Q: The target is a DUF6894 domain-containing protein from Nitrobacteraceae.

Target sequence: MPRYFFHVHNVEPSIDTQGEELPDDEAAWREATSYAGALFKDIDGRFRPGQEWSLEVMNETRKPIFFIHVGSRRKK

Starting nanobody sequence: QLQLVESGGGLVQAGGSMRLSCAASGTSNIISMGWHRQAPGKQRELVAKIWDGEPLYDDSVKGRFTISRDNTKNTVYLQMNSLKVEDTAVYYCAALAIGGGLHYYWGQGTQVTVSS

The predicted pose of the binder on its target:
Amino acid sequence: MPRYFFHVHNVEPSIDTQGEELPDDEAAWREATSYAGALFKDIDGRFRPGQEWSLEVMNETRKPIFFIHVGSRRKK
Amino acid sequence: QLQLVESGGGLVQAGGSMRLSCAASGTSNIISMGWHRQAPGKQRELVAKIWDGEPLYDDSVKGRFTISRDNTKNTVYLQMNSLKVEDTAVYYCAALAIGGGLHYYWGQGTQVTVSS
């Protein structure tokens, strides 16, 4: 099975050096959305306007294939 | 893969202070670290955690406990002041980390006993 890498980017990025074997890109996308939900829950309300984070999925050749960005801002 | 090892627990009189430490080792990269506790007959509950440098405290410890993290050593600390008998519990270090999946990791716990 292909190997995928899930990197978390915020002020200090958390790099996935191990990766995870998944059947295909569709499975990697489903995992990415599940991980994004878990990350947002782990923040537990500490996400302030103006902050952002992202989740990047790379394939086994280390090419980025998916990107989920969570941003926020204060409106006037 | 991540392993968490707590230290610093023990017996302390009410009103006293204690500092817990938790060292992380392994191949996974840590996103957040924190402390939970489990008192006899109760569910494990969050005490404090750090996400992206921002601390979160349970209301029962706010103003008395301080969490800090040394990212250069992958170590988290819990400074516990003005301890009360109701703070008696097993304290567990916990971390959310990425590496071969996104997982929560737990230490084996350290007993904190506050006597009057």

A: All structures and binding effects here are computed predictions, and none is an experimental measurement.

Q: Numbering each chain sequentially, what does Asn29→Leu in the binder's CDR1 do?

A: It is predicted to weaken binding. Leucine still lies against target Ser14 and Ile15, but it cannot make asparagine's hydrogen bond to the Ile15 backbone, and neighbouring binder Ile30 loses its backbone bond to Ser14. This loop seems to need a polar partner, so Asn29 stays.

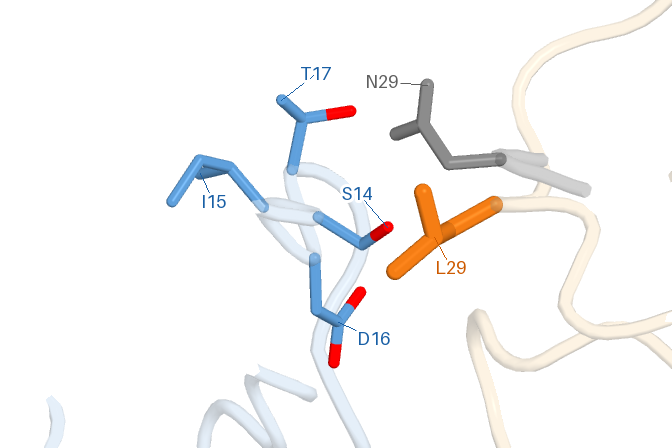
Asn29→Leu beside target Ser14, Ile15, Asp16 and Thr17, with the old side chain gray, the new one orange and target residues blue. In every panel, a dashed line is a polar contact in that particular model; the text follows the consensus of the predictions, so the two can differ.

Q: What about Lys49→Ile in CDR2?

A: Predicted affinity falls sharply. Lysine forms a salt bridge with target Asp42 and a hydrogen bond to its backbone. Isoleucine's side chain can supply neither, which may be why the mutant cannot be placed reliably on the target.

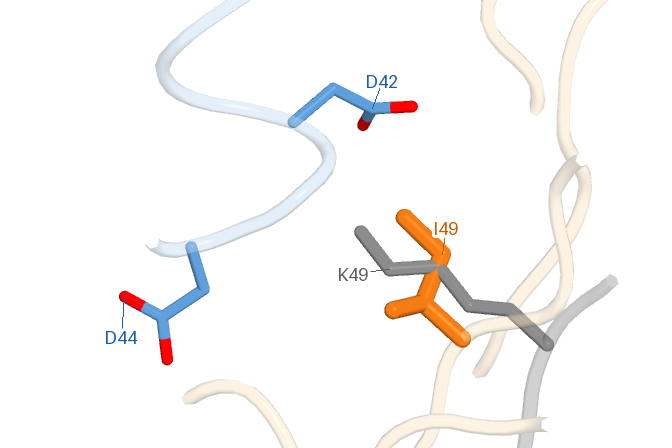
Lys49→Ile, shown with target Asp42 and Asp44.

Q: How does Ser32→Ala in CDR1 fare?

A: It underperforms in silico. The serine hydroxyl donates a hydrogen bond to target Asp42, whereas alanine only grazes that residue. Removing the hydroxyl probably leaves the carboxylate less well satisfied.

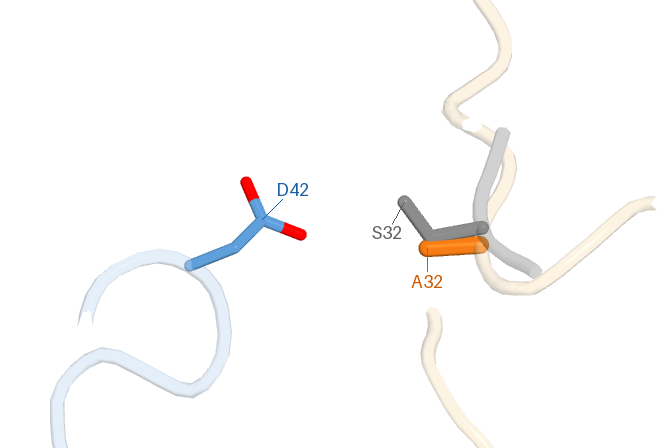
Ser32→Ala next to target Asp42.

Q: And Leu102→Thr in CDR3?

A: The calculation disfavors it. Leucine rests against Tyr35 and Leu39 on the target's helix, while the shorter, more polar threonine finds no stable contact. The binder also shifts, and its Asn29 trades the bond to target Ile15 for one to Asp16. Leu102 may therefore help hold the binder's orientation.

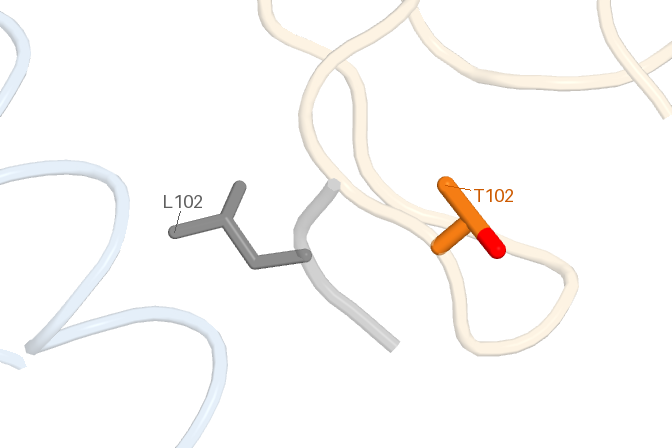
Leu102→Thr, with the old binder laid onto the new pose and no target residue near enough to draw.

Q: What happens with Leu102→Ile?

A: This change is predicted to be deleterious. Isoleucine touches the same target Tyr35 and Leu39, so the local contacts do not explain the result, though binder Asn29 loses its packing against target Ser14 and Ile15. Both threonine and isoleucine branch close to the backbone, which suggests that leucine's shape matters as well as its hydrophobicity.

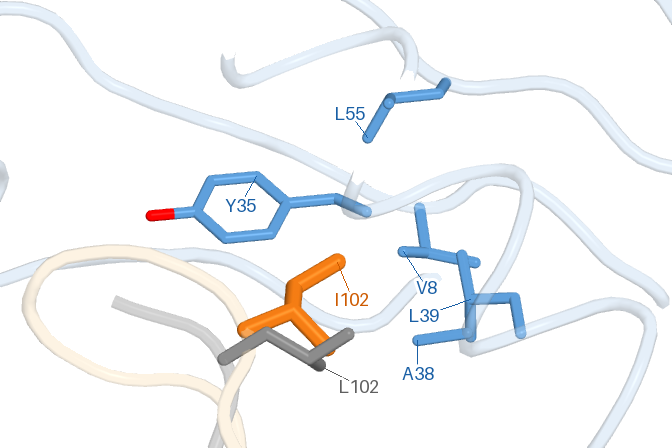
Leu102→Ile among target Val8, Tyr35, Ala38, Leu39 and Leu55.

Q: What does Leu96→His do in the same loop?

A: It is strongly disfavored by the calculation. Leucine sits against target Asp42, and with histidine no dependable binding arrangement emerges. A rigid, polar ring may fit this space poorly, but there are no new contacts to judge by.

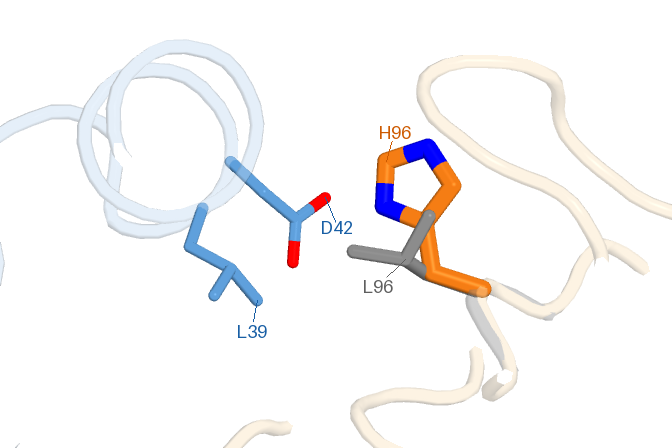
Leu96→His near target Leu39 and Asp42, with the mutant laid onto the earlier design's pose.

Q: How about Gly100→Gln, also in CDR3?

A: The mutant underperforms by a wide margin in silico. Glycine makes a backbone-to-backbone hydrogen bond with target Gly19, and the glutamine mutant has no trustworthy placement. Such a close approach of main chains may leave no room for a side chain.

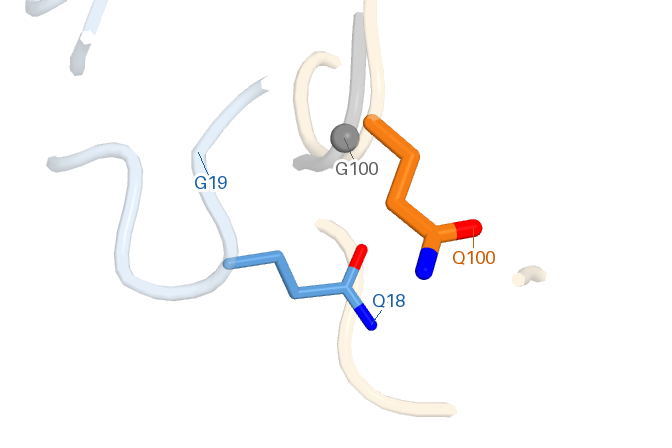
Gly100→Gln beside target Gln18 and Gly19.

Q: And Gly100→Asp?

A: It is predicted to weaken binding greatly. Again the complex is too uncertain to show whether the bond to target Gly19 survives. Since a neutral and an acidic side chain fare alike, glycine's small size or backbone freedom is probably what counts. The starting design remains the running best.

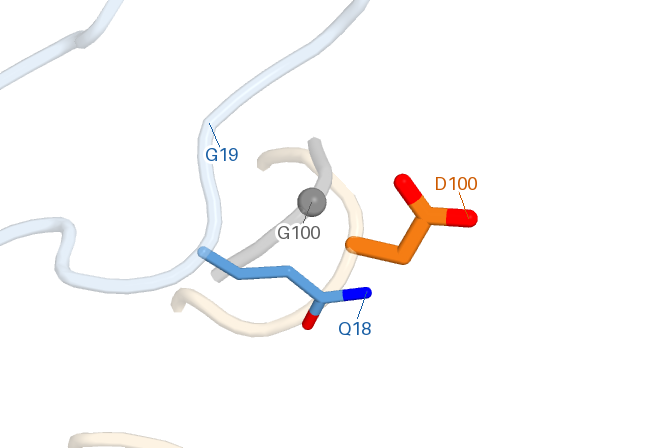
Gly100→Asp beside target Gln18 and Gly19.

Q: What comes of Glu54→Leu in CDR2?

A: Predicted affinity rises, and this mutant becomes the running best. Glutamate has no lasting target contact, whereas leucine lies along target Arg46 and hydrogen-bonds to it through the binder's backbone. Arginine's long hydrocarbon stem plausibly suits a nonpolar neighbour. Binder Lys49 also gains a backbone bond to Arg46 and moves its salt bridge from target Asp42 to Asp44.

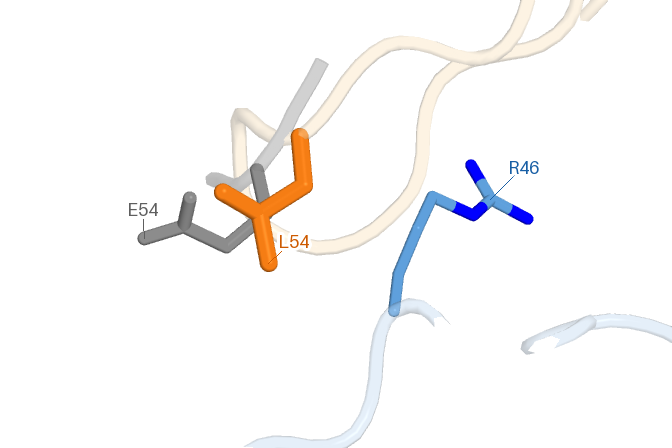
Glu54→Leu next to target Arg46.

Q: With Leu54 in place, what does Ser32→His do in CDR1?

A: It is predicted to be deleterious. Histidine keeps the hydrogen bond to target Asp42, while binder Lys49 swings back from target Asp44 to Asp42 and binder Asn29 loses touch with target Ser14. These shifts give no clear cause. Taken with the alanine mutant, the result suggests that position 32 should be both small and polar.

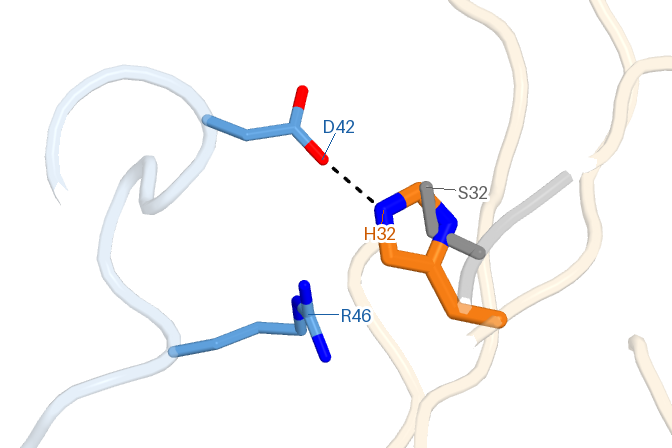
Ser32→His with target Asp42 and Arg46.

Q: How does Asp52→Tyr in CDR2 compare?

A: It underperforms the running best in silico. Aspartate touches target Val11, while tyrosine reaches Val8, Asn10, Leu39 and Trp53. Meanwhile, binder Lys49 gives up its links to target Asp44 and Arg46 and returns to Asp42, and binder Leu46 and Asp58 engage Arg46. Accommodating the ring may cost more than its broader contact repays.

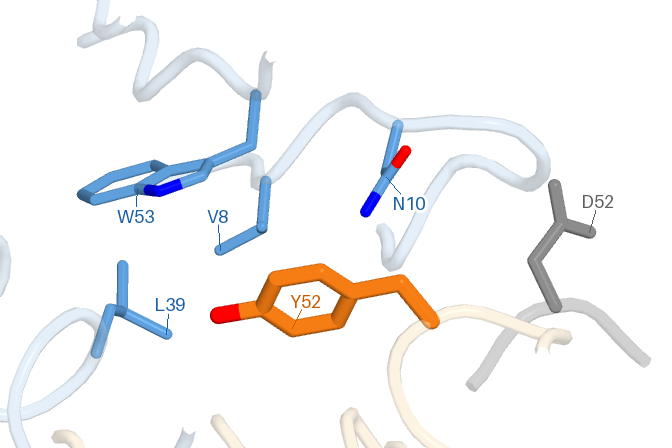
Asp52→Tyr among target Val8, Asn10, Leu39 and Trp53, with the old binder laid onto the new pose.

Q: What about Asn29→Thr in CDR1?

A: The calculation favors it, so Thr29 joins Leu54 in the running best. Threonine preserves the contact with target Ser14 and the hydrogen bond to the Ile15 backbone, and adds packing against Ile15. Its hydroxyl and methyl groups seem to meet both needs of this site, where leucine offers only packing. Binder Trp51 and Asp52 also gain contacts with target Asn10.

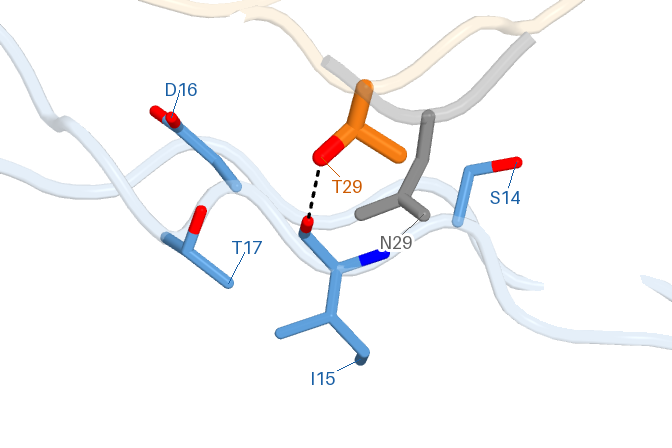
Asn29→Thr beside target Ser14, Ile15, Asp16 and Thr17.

Q: What is the effect of Ile98→Met in CDR3?

A: Predicted affinity falls steeply. Methionine meets the same target Phe6, Asp16 and Tyr35 as isoleucine, although binder Ile31 loses contact with target Leu39. The contacts hardly explain so large a drop. One possibility is that a flexible chain fills this site less well than a compact, branched one.

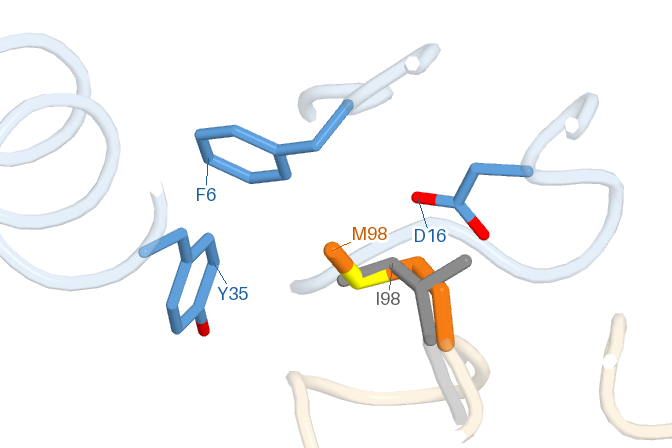
Ile98→Met among target Phe6, Asp16 and Tyr35.

Q: And Asp52→Gly in CDR2?

A: It is predicted to strengthen binding, and is carried forward with Thr29 and Leu54. Aspartate hydrogen-bonds to target Asn10 and the Val11 backbone. Glycine uses its own backbone to bond with Asn10 and with the main chain of Val11 and Glu12. Binder Trp51 adds a backbone bond to Asn10, and binder Lys49 switches from target Asp44 to Asp42. Having no side chain probably lets the loops pair more closely than aspartate or tyrosine allows.

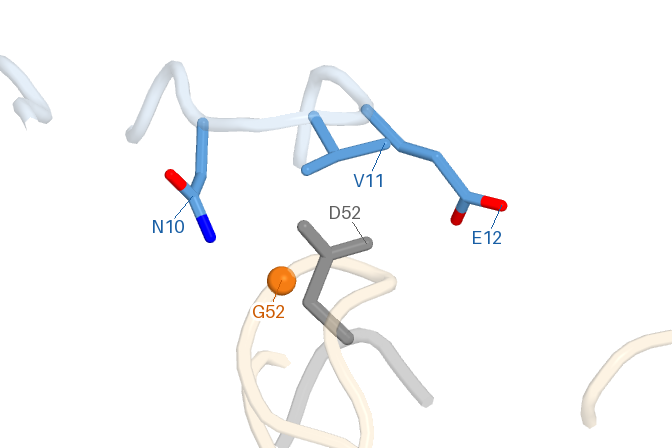
Asp52→Gly alongside target Asn10, Val11 and Glu12.

Q: On that running best, how does Ile98→Tyr in CDR3 fare?

A: It is predicted to be highly deleterious. Isoleucine nestles against target Phe6 and Asp16. Tyrosine keeps Phe6 but extends to Glu20, Glu31 and Tyr35, hydrogen-bonding to Glu31. Binder Gly100 exchanges its bond to target Gly19 for one to Glu20, and binder Lys73 loses a salt bridge with target Glu12. As with methionine, a longer side chain appears to fit poorly.

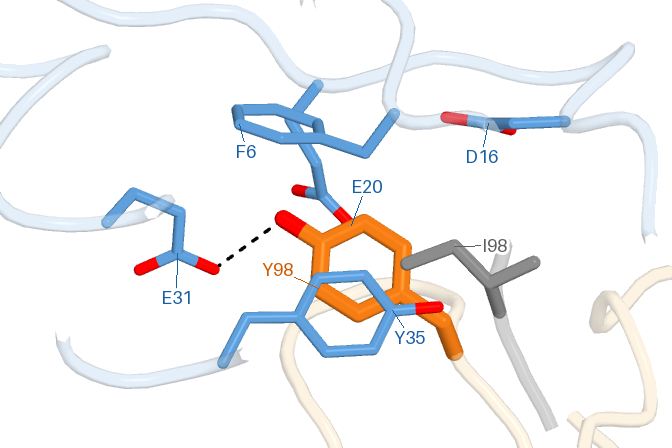
Ile98→Tyr with target Phe6, Asp16, Glu20, Glu31 and Tyr35.

Q: What does Leu96→Asn in CDR3 do?

A: The calculation heavily disfavors it. Leucine lies against target Leu39 and Asp42, while asparagine hydrogen-bonds to Glu20 and Glu31 instead. Binder Tyr104, Gly52 and Lys73 lose their links to target Asp42, Asn10 and Glu12, respectively. Together with the histidine mutant, this points to a need for a nonpolar side chain against the helix.

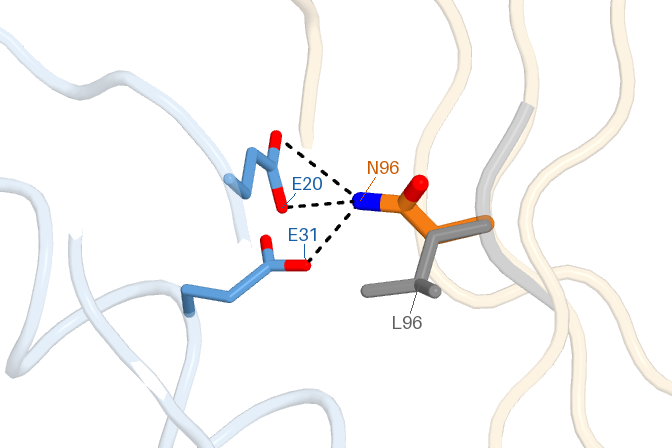
Leu96→Asn near target Glu20 and Glu31, with the old binder laid onto the new pose.

Q: How about Gly53→Asp in CDR2?

A: This mutant underperforms in silico. Glycine only brushes target Val11 and Glu12, whereas aspartate contacts Val11, bonds to the Glu12 backbone and uses its own backbone to bond with Asn10. However, binder Trp51 and Gly52 lose their backbone bonds to Asn10, so the new contacts may displace more useful ones. Gly53 stays.

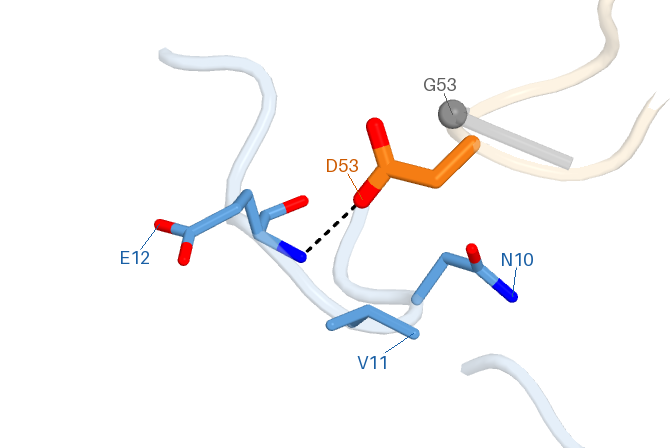
Gly53→Asp alongside target Asn10, Val11 and Glu12.

Q: Which design ranks highest overall?

A: The one combining Asn29→Thr, Asp52→Gly and Glu54→Leu. It far outperforms the starting design in silico, and its interface is predicted with confidence.

Its sequence: QLQLVESGGGLVQAGGSMRLSCAASGTSTIISMGWHRQAPGKQRELVAKIWGGLPLYDDSVKGRFTISRDNTKNTVYLQMNSLKVEDTAVYYCAALAIGGGLHYYWGQGTQVTVSS

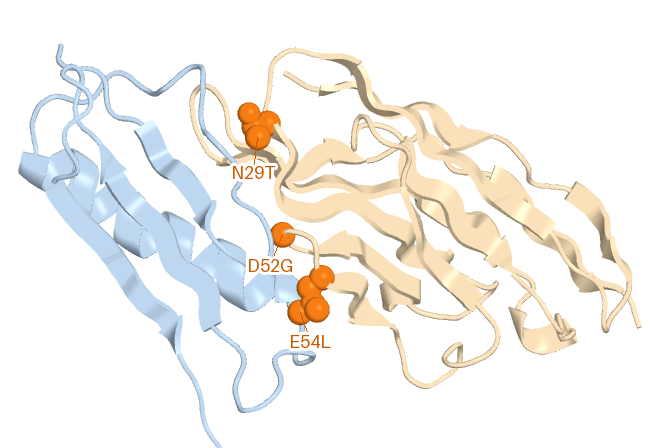
The whole final complex, with the target pale blue, the binder pale orange and the side chains that differ from the start as orange spheres.

Q: What does this target want from a binder?

A: The predictions favor polar partners around target Asp42: a small hydroxyl at binder position 32 and a positive charge at 49, joined by Trp51 and Tyr104, which no mutant tests. In CDR3 they favor aliphatic side chains of particular shapes, with Leu96 against target Leu39, Ile98 against Phe6 and Leu102 against Tyr35.

Along the target's loops, they favor backbone hydrogen bonds. Binder Gly100 pairs with target Gly19, binder Gly52 with target Asn10 through Glu12, and binder Thr29 with target Ile15. Leucine is preferred to glutamate at binder position 54, although its contact with target Arg46 is not evident in the final complex, where binder Leu46, Leu56 and Asp58 meet that arginine.

The calculations argue against adding side chains at binder positions 52, 53 and 100, putting polar residues at 96, lengthening 98, branching 102 near the backbone, or stripping the polar groups from 29, 32 and 49. They tend to disfavor extra contacts that come at the expense of existing backbone bonds.